# Designing a minibinder for a Rothia DUF6985 protein

The target is a DUF6985 domain-containing protein from Rothia, possibly a single domain of it.

Target sequence: MNSAGWQLIRAAIDNLRSPDTDIFAQATPYVYQFYRMYFNMADEYGWEQYLPDIPESQVWTFVYPIWDRCTVAWDNNNVLIVVEAETEWDVEHGMMMVLQNGTKLVKVGMAVESYTNPDGSIFLREE

Starting binder sequence: MIKIPIDLGDGITFTDELDDDDDDKVKLSPDGEIYVAYRDDDGNLHFSPIDDFIEYEEERERRNQ

Computed backbone of the complex, before any changes:
Amino acid sequence: MNSAGWQLIRAAIDNLRSPDTDIFAQATPYVYQFYRMYFNMADEYGWEQYLPDIPESQVWTFVYPIWDRCTVAWDNNNVLIVVEAETEWDVEHGMMMVLQNGTKLVKVGMAVESYTNPDGSIFLREE
Amino acid sequence: MIKIPIDLGDGITFTDELDDDDDDKVKLSPDGEIYVAYRDDDGNLHFSPIDDFIEYEEERERRNQ
């Protein structure tokens, strides 16, 4: 990786920290879809005592970002910042949020998955 | 694709020791400065503000032209 690549990485980190890049606002509907997928399965199988029926505005109380374990992924032209989080609904796999150039959310999913979905969606219900 | 570990937590102190697998590690200090851990050509570990590291890399690139 050359100095131009590092300039892009610095810019992406600055973008992520910018007040204009509200990662939580961008991610909220997709994090809630992720939670609802597990909630609907738990409700179907009678496990709802572990996954309560909460509104979208409360989903972040079940999510614990791991800020000291982030990743930058770079392929010459694109910088992705990967923020991992623990969740109360998937303790085994956790969650990741992936931001292109530190500005645009491109994925919410299990932390063990690829950084993008093949269909270009942010959240893919099947895996 | 190149993957670089980043610590965006509550910052770091210079008493956090670098080890052999910390090359190119990016960390955020308590004052919001971005630091990069790297080894120079002599094998010495550095922990420098990212702008100083970028300047170091630009100079190395000029020497190799």

All structures and binding effects described here are computed, not measured.

1. In the starting binder, I2 touches target M1 and pairs its backbone with W74, L8 meets target C70 and pairs with W67, and L28 rests against target R17. What does I2→L/L8→F/L28→D do? Prediction: The modelled interaction gets much weaker, and no reliable binding arrangement emerges. The substitutions reshape both ends of the binder's first strand and put a charge at a nonpolar contact, so any of them could be responsible.

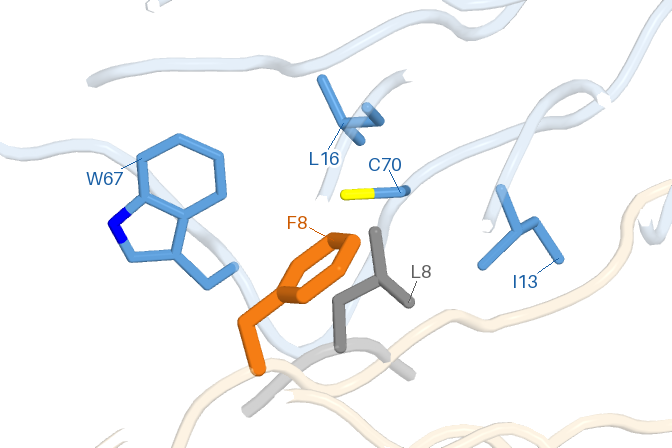
L8→F beside target I13, L16, W67 and C70, with the old side chain gray, the new one orange and target residues blue. Throughout, dashed lines are the polar contacts of just the one model drawn; the discussion ignores those that don't recur across predictions.

2. Binder K25, in the second strand, has no lasting target contact, while I50, in the helix, lies against target R10. How does K25→Y/I50→L compare with the starting binder? Prediction: It is a poorer predicted binder, with an uncertain placement. Leucine branches differently from isoleucine and may fit R10 less well, though the tyrosine could also matter.

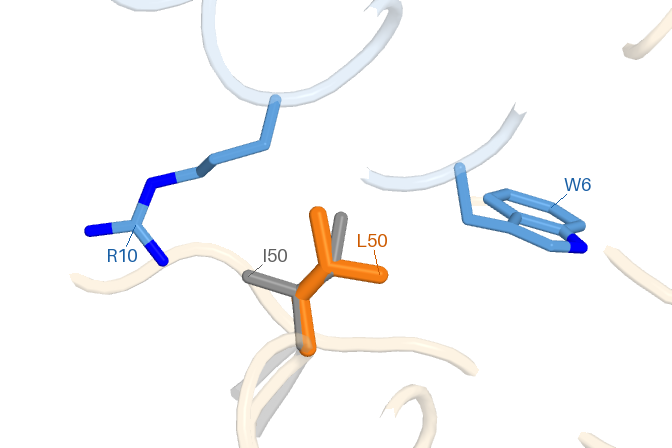
I50→L with target W6 and R10.

3. In the first strand, binder K3 leans on target Y115, and I4 touches target M1 and W6 while pairing with the backbone of V72. What follows from K3→Q/I4→T? Prediction: Predicted binding is greatly reduced, and the binder cannot be placed reliably. Threonine keeps isoleucine's branching but brings a hydroxyl into nonpolar surroundings, a plausible cost alongside the shorter side chain at position 3.

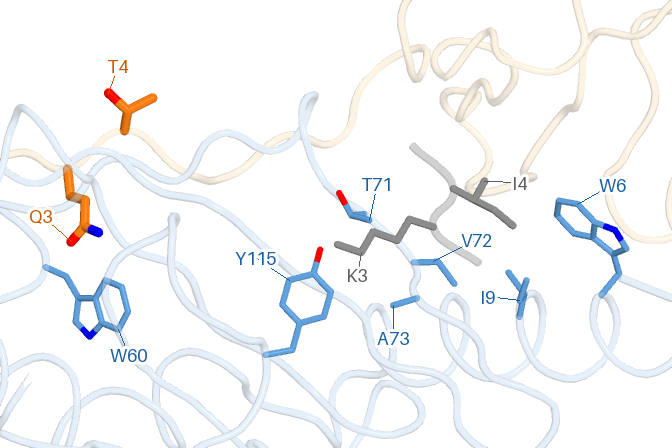
K3→Q/I4→T laid onto the earlier pose, near target W6, V72 and Y115.

4. Binder D24, in the second strand, makes no sustained target contact, and helix residue E57 touches target S3. What is the effect of D24→L/E57→L? Prediction: Predicted binding is improved, and this becomes the best design so far. Both leucines reach target W6, L57 still touches S3, and binder I50 now meets W6 too. Replacing carboxylates with hydrocarbon probably gives the large indole ring a more complete nonpolar enclosure.

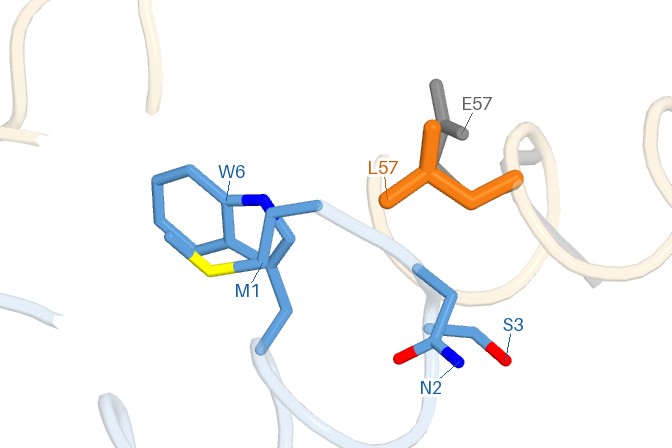
E57→L with target M1, N2, S3 and W6.

5. Binder I34, in the third strand, contacts target I13, and helix residue F53 contacts target W6. How does I34→P/F53→Y fare? Prediction: The modelled interaction gets stronger, so both substitutions join the best design so far. P34 lies against target R10 instead of I13, and Y53 maintains an aromatic contact with W6. The compact proline may suit the nonpolar stem of R10, but its contribution cannot be separated from tyrosine's.

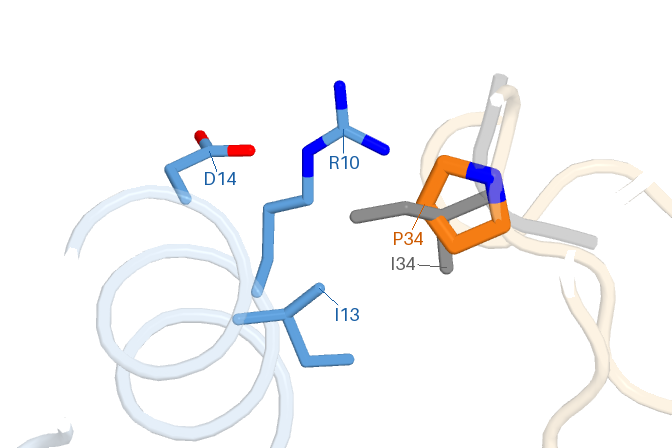
I34→P with target R10, I13 and D14.

6. Binder I2 meets target M1 and W74, K3 meets target Y115, and Y53 meets target W6. What happens with I2→K/K3→M/Y53→H? Prediction: This is a much poorer predicted binder. H53 still touches W6, but K2 and M3 hold no steady contact, and the backbone bond to W74 disappears. The binder shifts: its M1 leaves target A73 and Y115, while its D23 reaches T71 and Y115. Losing the strand-favoring isoleucine may loosen this end of the interface.

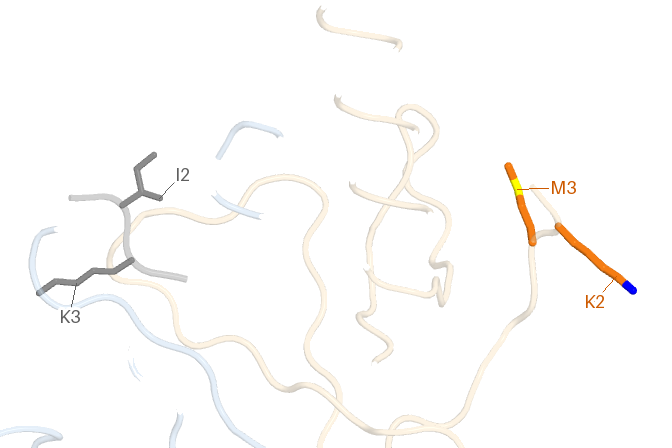
I2→K/K3→M, with the earlier binder laid onto the new pose and no target residue close enough to draw.

7. Binder K3 lies against target Y115, and E61, late in the helix, hydrogen-bonds to target S3, including its backbone. What does K3→I/E61→Q do? Prediction: Predicted binding falls sharply, with no dependable model of the complex. Glutamine is a weaker hydrogen-bond acceptor than glutamate, and isoleucine lacks lysine's long, flexible reach, so either contact could suffer.

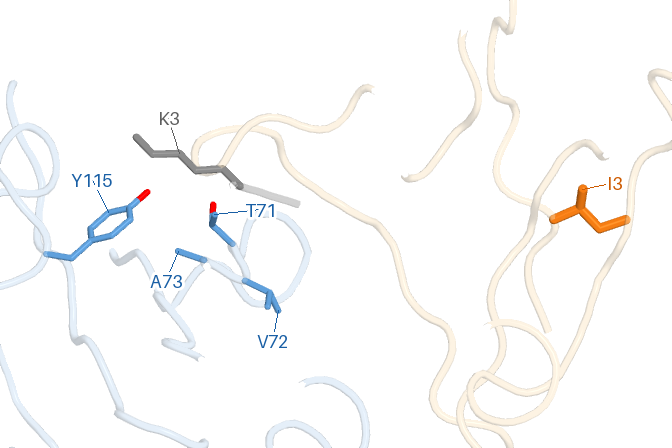
K3→I laid onto the earlier pose, beside target T71, V72, A73 and Y115.

8. Binder I4, L24 and Y53 all touch target W6, and I4 also meets target M1 and V72. What comes of I4→F/L24→V/Y53→N? Prediction: The modelled interaction becomes far weaker, and the binder's position is unresolved. Phenylalanine may crowd one side of W6, while the smaller valine and asparagine may leave gaps elsewhere around it.

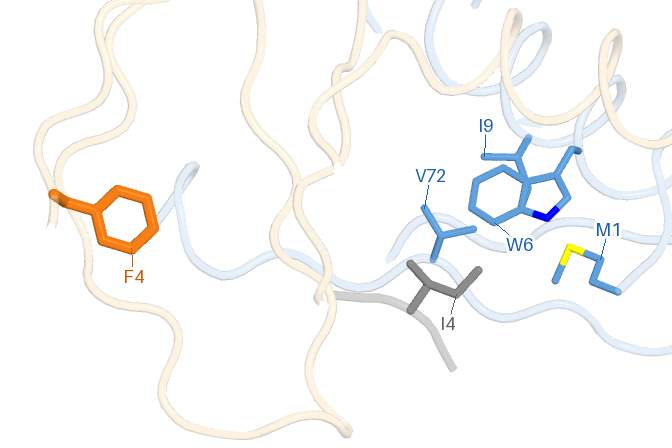
I4→F laid onto the earlier pose, among target M1, W6, I9 and V72.

9. Along the binder helix, D51 forms a salt bridge with target R10, I54 touches target W6 and Q7, and E61 hydrogen-bonds to target S3. How does D51→S/I54→M/E61→S compare? Prediction: Predicted binding is greatly reduced. M54 keeps W6 and Q7 and adds S3, but S51 only grazes R10 and S61 loses its hold on S3. Binder V26 also leaves W6. Short, neutral serines probably cannot replace the carboxylates anchoring this helix.

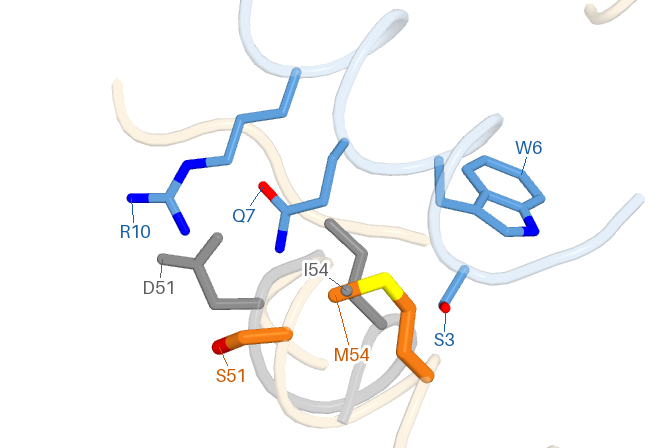
D51→S/I54→M with target S3, W6, Q7 and R10.

10. Binder I2 contacts target M1 and W74, L28 contacts target R17, and L57 contacts target S3 and W6. What is expected of I2→M/L28→F/L57→M? Prediction: It is a far poorer predicted binder and adopts a different pose. F28 lies among target I13, L16, R17, W67 and C70, M2 moves to W67, and M57 keeps only W6. The phenyl ring's broad contact apparently fails to compensate for displacing the first strand from W74.

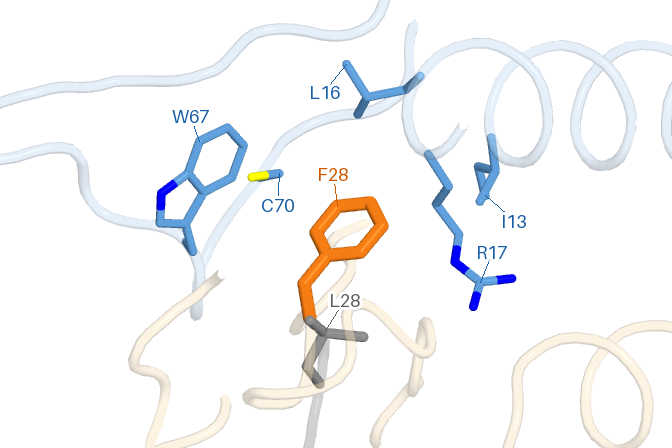
L28→F with target I13, L16, R17, W67 and C70, the earlier binder laid onto the new pose.

11. The binder's own M1 touches target A73, D75 and Y115, and its E61 hydrogen-bonds to target S3. What does M1→A/E61→Q do? Prediction: The modelled interaction weakens greatly, leaving no trustworthy placement. Alanine removes most of methionine's contact surface. E61→Q also appeared in design 7, which casts suspicion on it without isolating its effect.

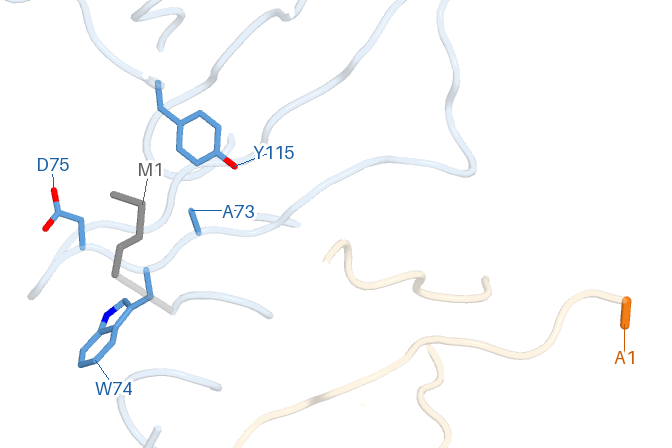
M1→A laid onto the earlier pose, near target A73, W74, D75 and Y115.

12. Binder loop residues I12 and D22, and V-shaped L45 in the fourth strand, make no lasting contact with the target. What follows from I12→P/D22→E/L45→V? Prediction: Predicted binding is improved, making this the best design so far. The new residues also stay clear of the target, yet binder L8 gains target L16 and P34 gains I13, while L28 leaves R17. The effect seems indirect: proline may stiffen its loop, and valine generally favors strands.

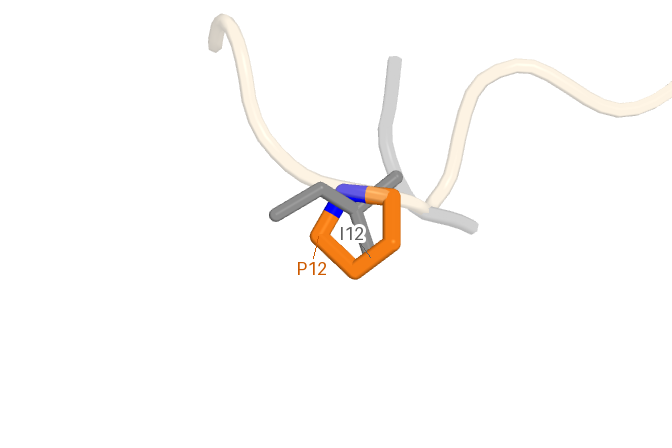
I12→P, with no target residue close enough to draw.

13. Binder L8 now touches target L16, W67 and C70, and P34 touches target R10 and I13. How does L8→F/P34→S fare? Prediction: This is a much poorer predicted binder. F8 retains the same partners and the backbone bond to W67, whereas S34 loses R10 and only brushes I13. The lost nonpolar contact at position 34 is a likely cost, although phenylalanine, also present in design 1, may fit less comfortably than leucine.

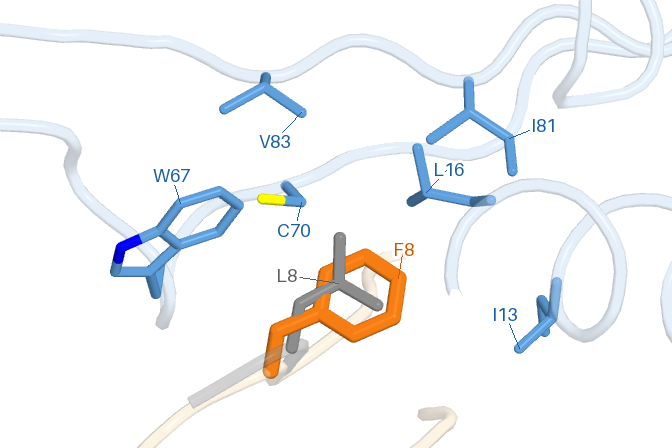
L8→F among target I13, L16, W67, C70, I81 and V83.

14. Binder loop residues F14 and D23 have no steady target partners, and K25 only skims target D68. What is the effect of F14→E/D23→S/K25→Y? Prediction: The modelled interaction gets weaker. None of the new residues engages the target. Binder G9 gains a backbone bond to target W67 and L28 regains R17, but L8 leaves L16 and P34 leaves I13. Changes within the binder's fold may be responsible, though the contacts do not establish a cause.

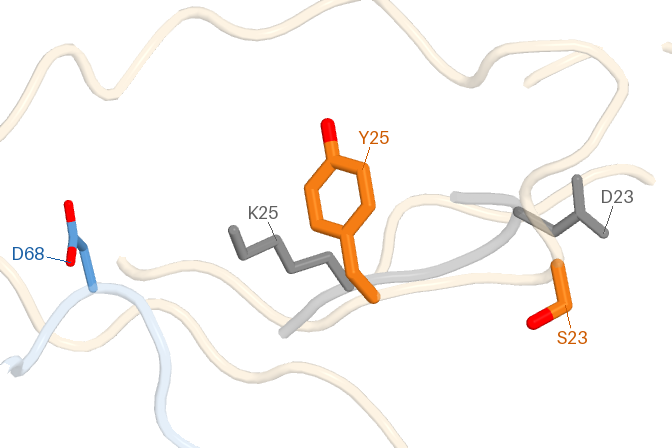
D23→S/K25→Y near target D68.

15. Binder L24, I50 and Y53 all contact target W6, with I50 also against R10. What happens with L24→N/I50→L/Y53→F? Prediction: Predicted binding drops steeply. All these contacts persist, although binder I6 loses target T71 and P34 loses I13. Touching W6 is apparently not enough: asparagine's polar amide may be a poor neighbor for the ring, and the other substitutions may disturb the fit.

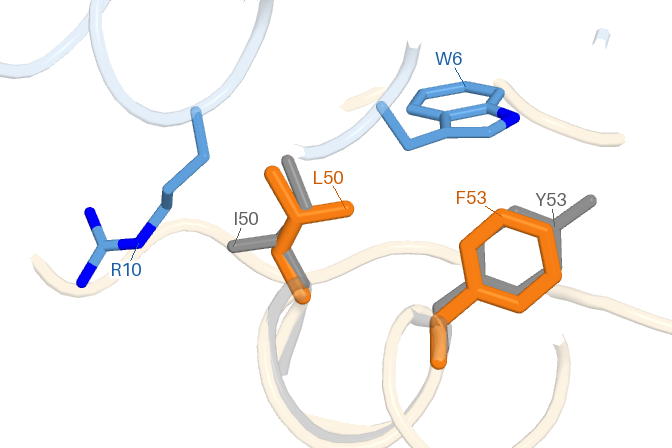
I50→L/Y53→F with target W6 and R10.

16. Binder I4 sits against target M1 and W6 while pairing with V72, and V26, in the second strand, also touches W6. What does I4→V/V26→T do? Prediction: The result is a far poorer predicted binder with no clearly defined pose. Valine removes a carbon from position 4, and threonine swaps a methyl for a hydroxyl at position 26. Together they suggest that W6 needs close, nonpolar company.

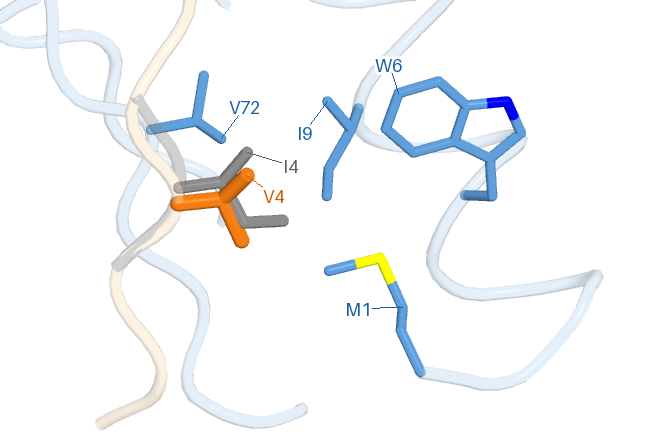
I4→V laid onto the earlier pose, among target M1, W6, I9 and V72.

17. Binder P5, in the first strand, lightly touches target C70, and helix residue E58 hydrogen-bonds to target Q7. How does P5→N/E58→A compare? Prediction: Predicted binding is greatly reduced. N5 has only glancing contact with target D68, R69 and C70, and A58 cannot make the bond to Q7. Binder I6, L8 and P34 lose target T71, L16 and I13, respectively. Proline's rigidity may help position the strand, and the missing hydrogen bond probably matters too.

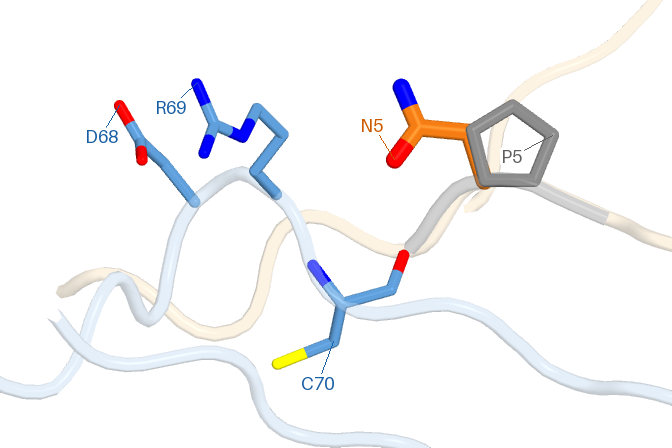
P5→N with target D68, R69 and C70.

18. Binder V36, in the third strand, contacts target W6, and L57 contacts target S3 and W6. What comes of V36→G/L57→Q? Prediction: The modelled interaction gets much weaker. Neither new residue stays in contact with the target, and binder G32 loses its backbone bond to target R17. The substitutions probably open the enclosure around W6, and glycine may also destabilize its strand.

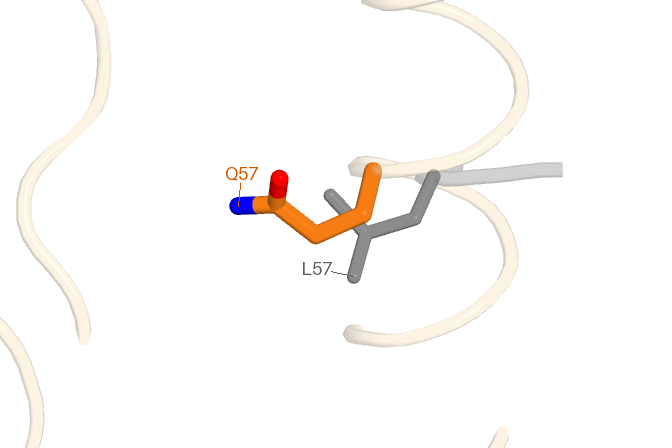
L57→Q, with the earlier binder laid onto the new pose and no target residue close enough to draw.

19. Binder L8 touches target L16, W67 and C70 and pairs with the W67 backbone, while E58 hydrogen-bonds to target Q7. What is expected of L8→N/E58→T? Prediction: Predicted binding is sharply reduced. N8 disengages, and T58 loses Q7 and merely brushes target S3. At the strand's other end, binder I2 loses target W74 and K3 loses Y115. Asparagine seems ill-suited to this hydrophobic patch, and its release may loosen the whole strand.

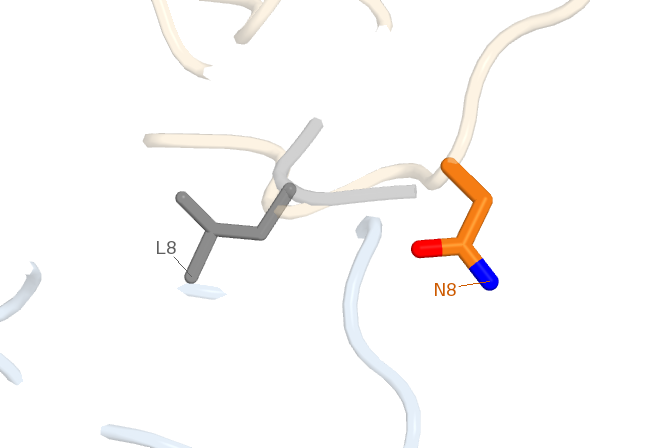
L8→N, with the earlier binder laid onto the new pose and no target residue close enough to draw.

Design 12 is the best overall, carrying I12→P/D22→E/D24→L/I34→P/L45→V/F53→Y/E57→L. It is a far better predicted binder than the starting sequence, and its interface is modelled with confidence.

Final binder sequence: MIKIPIDLGDGPTFTDELDDDEDLKVKLSPDGEPYVAYRDDDGNVHFSPIDDYIEYLEERERRNQ

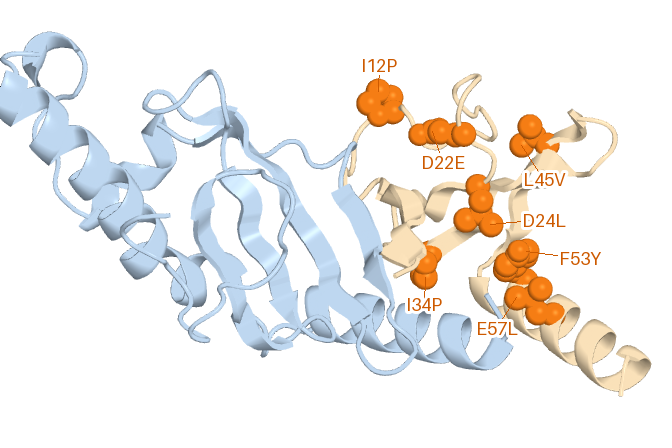
The final complex, with the target pale blue, the binder pale orange and side chains that differ from the start as orange spheres.

The predictions favor a binder strand paired along the target's exposed backbone, with binder I2, I4, I6 and L8 bonding to target W74, V72, C70 and W67, respectively. Isoleucines suit the strand, leucine suits the patch formed by target L16, W67 and C70, and the long side chains of binder M1 and K3 reach target Y115.

They also favor enclosing target W6 with aliphatic binder residues I4, L24, V26, V36, I50, I54 and L57, together with aromatic Y53. Around this core, acidic side chains are preferred: binder D51 for target R10, E58 for Q7 and E61 for S3. Binder P34 covers target R10 and I13, the backbone of G32 bonds to R17, and residues away from the interface may help hold everything in place.

Because substitutions always came in groups, individual preferences remain inferences. The predictions argue against small or polar replacements around target W6, against removing the helix's bonding carboxylates, and against phenylalanine at binder positions 4, 8 and 28. Even similar side chains deserve caution, since every design that altered binder I2, I4, L8 or I50 is a poorer predicted binder.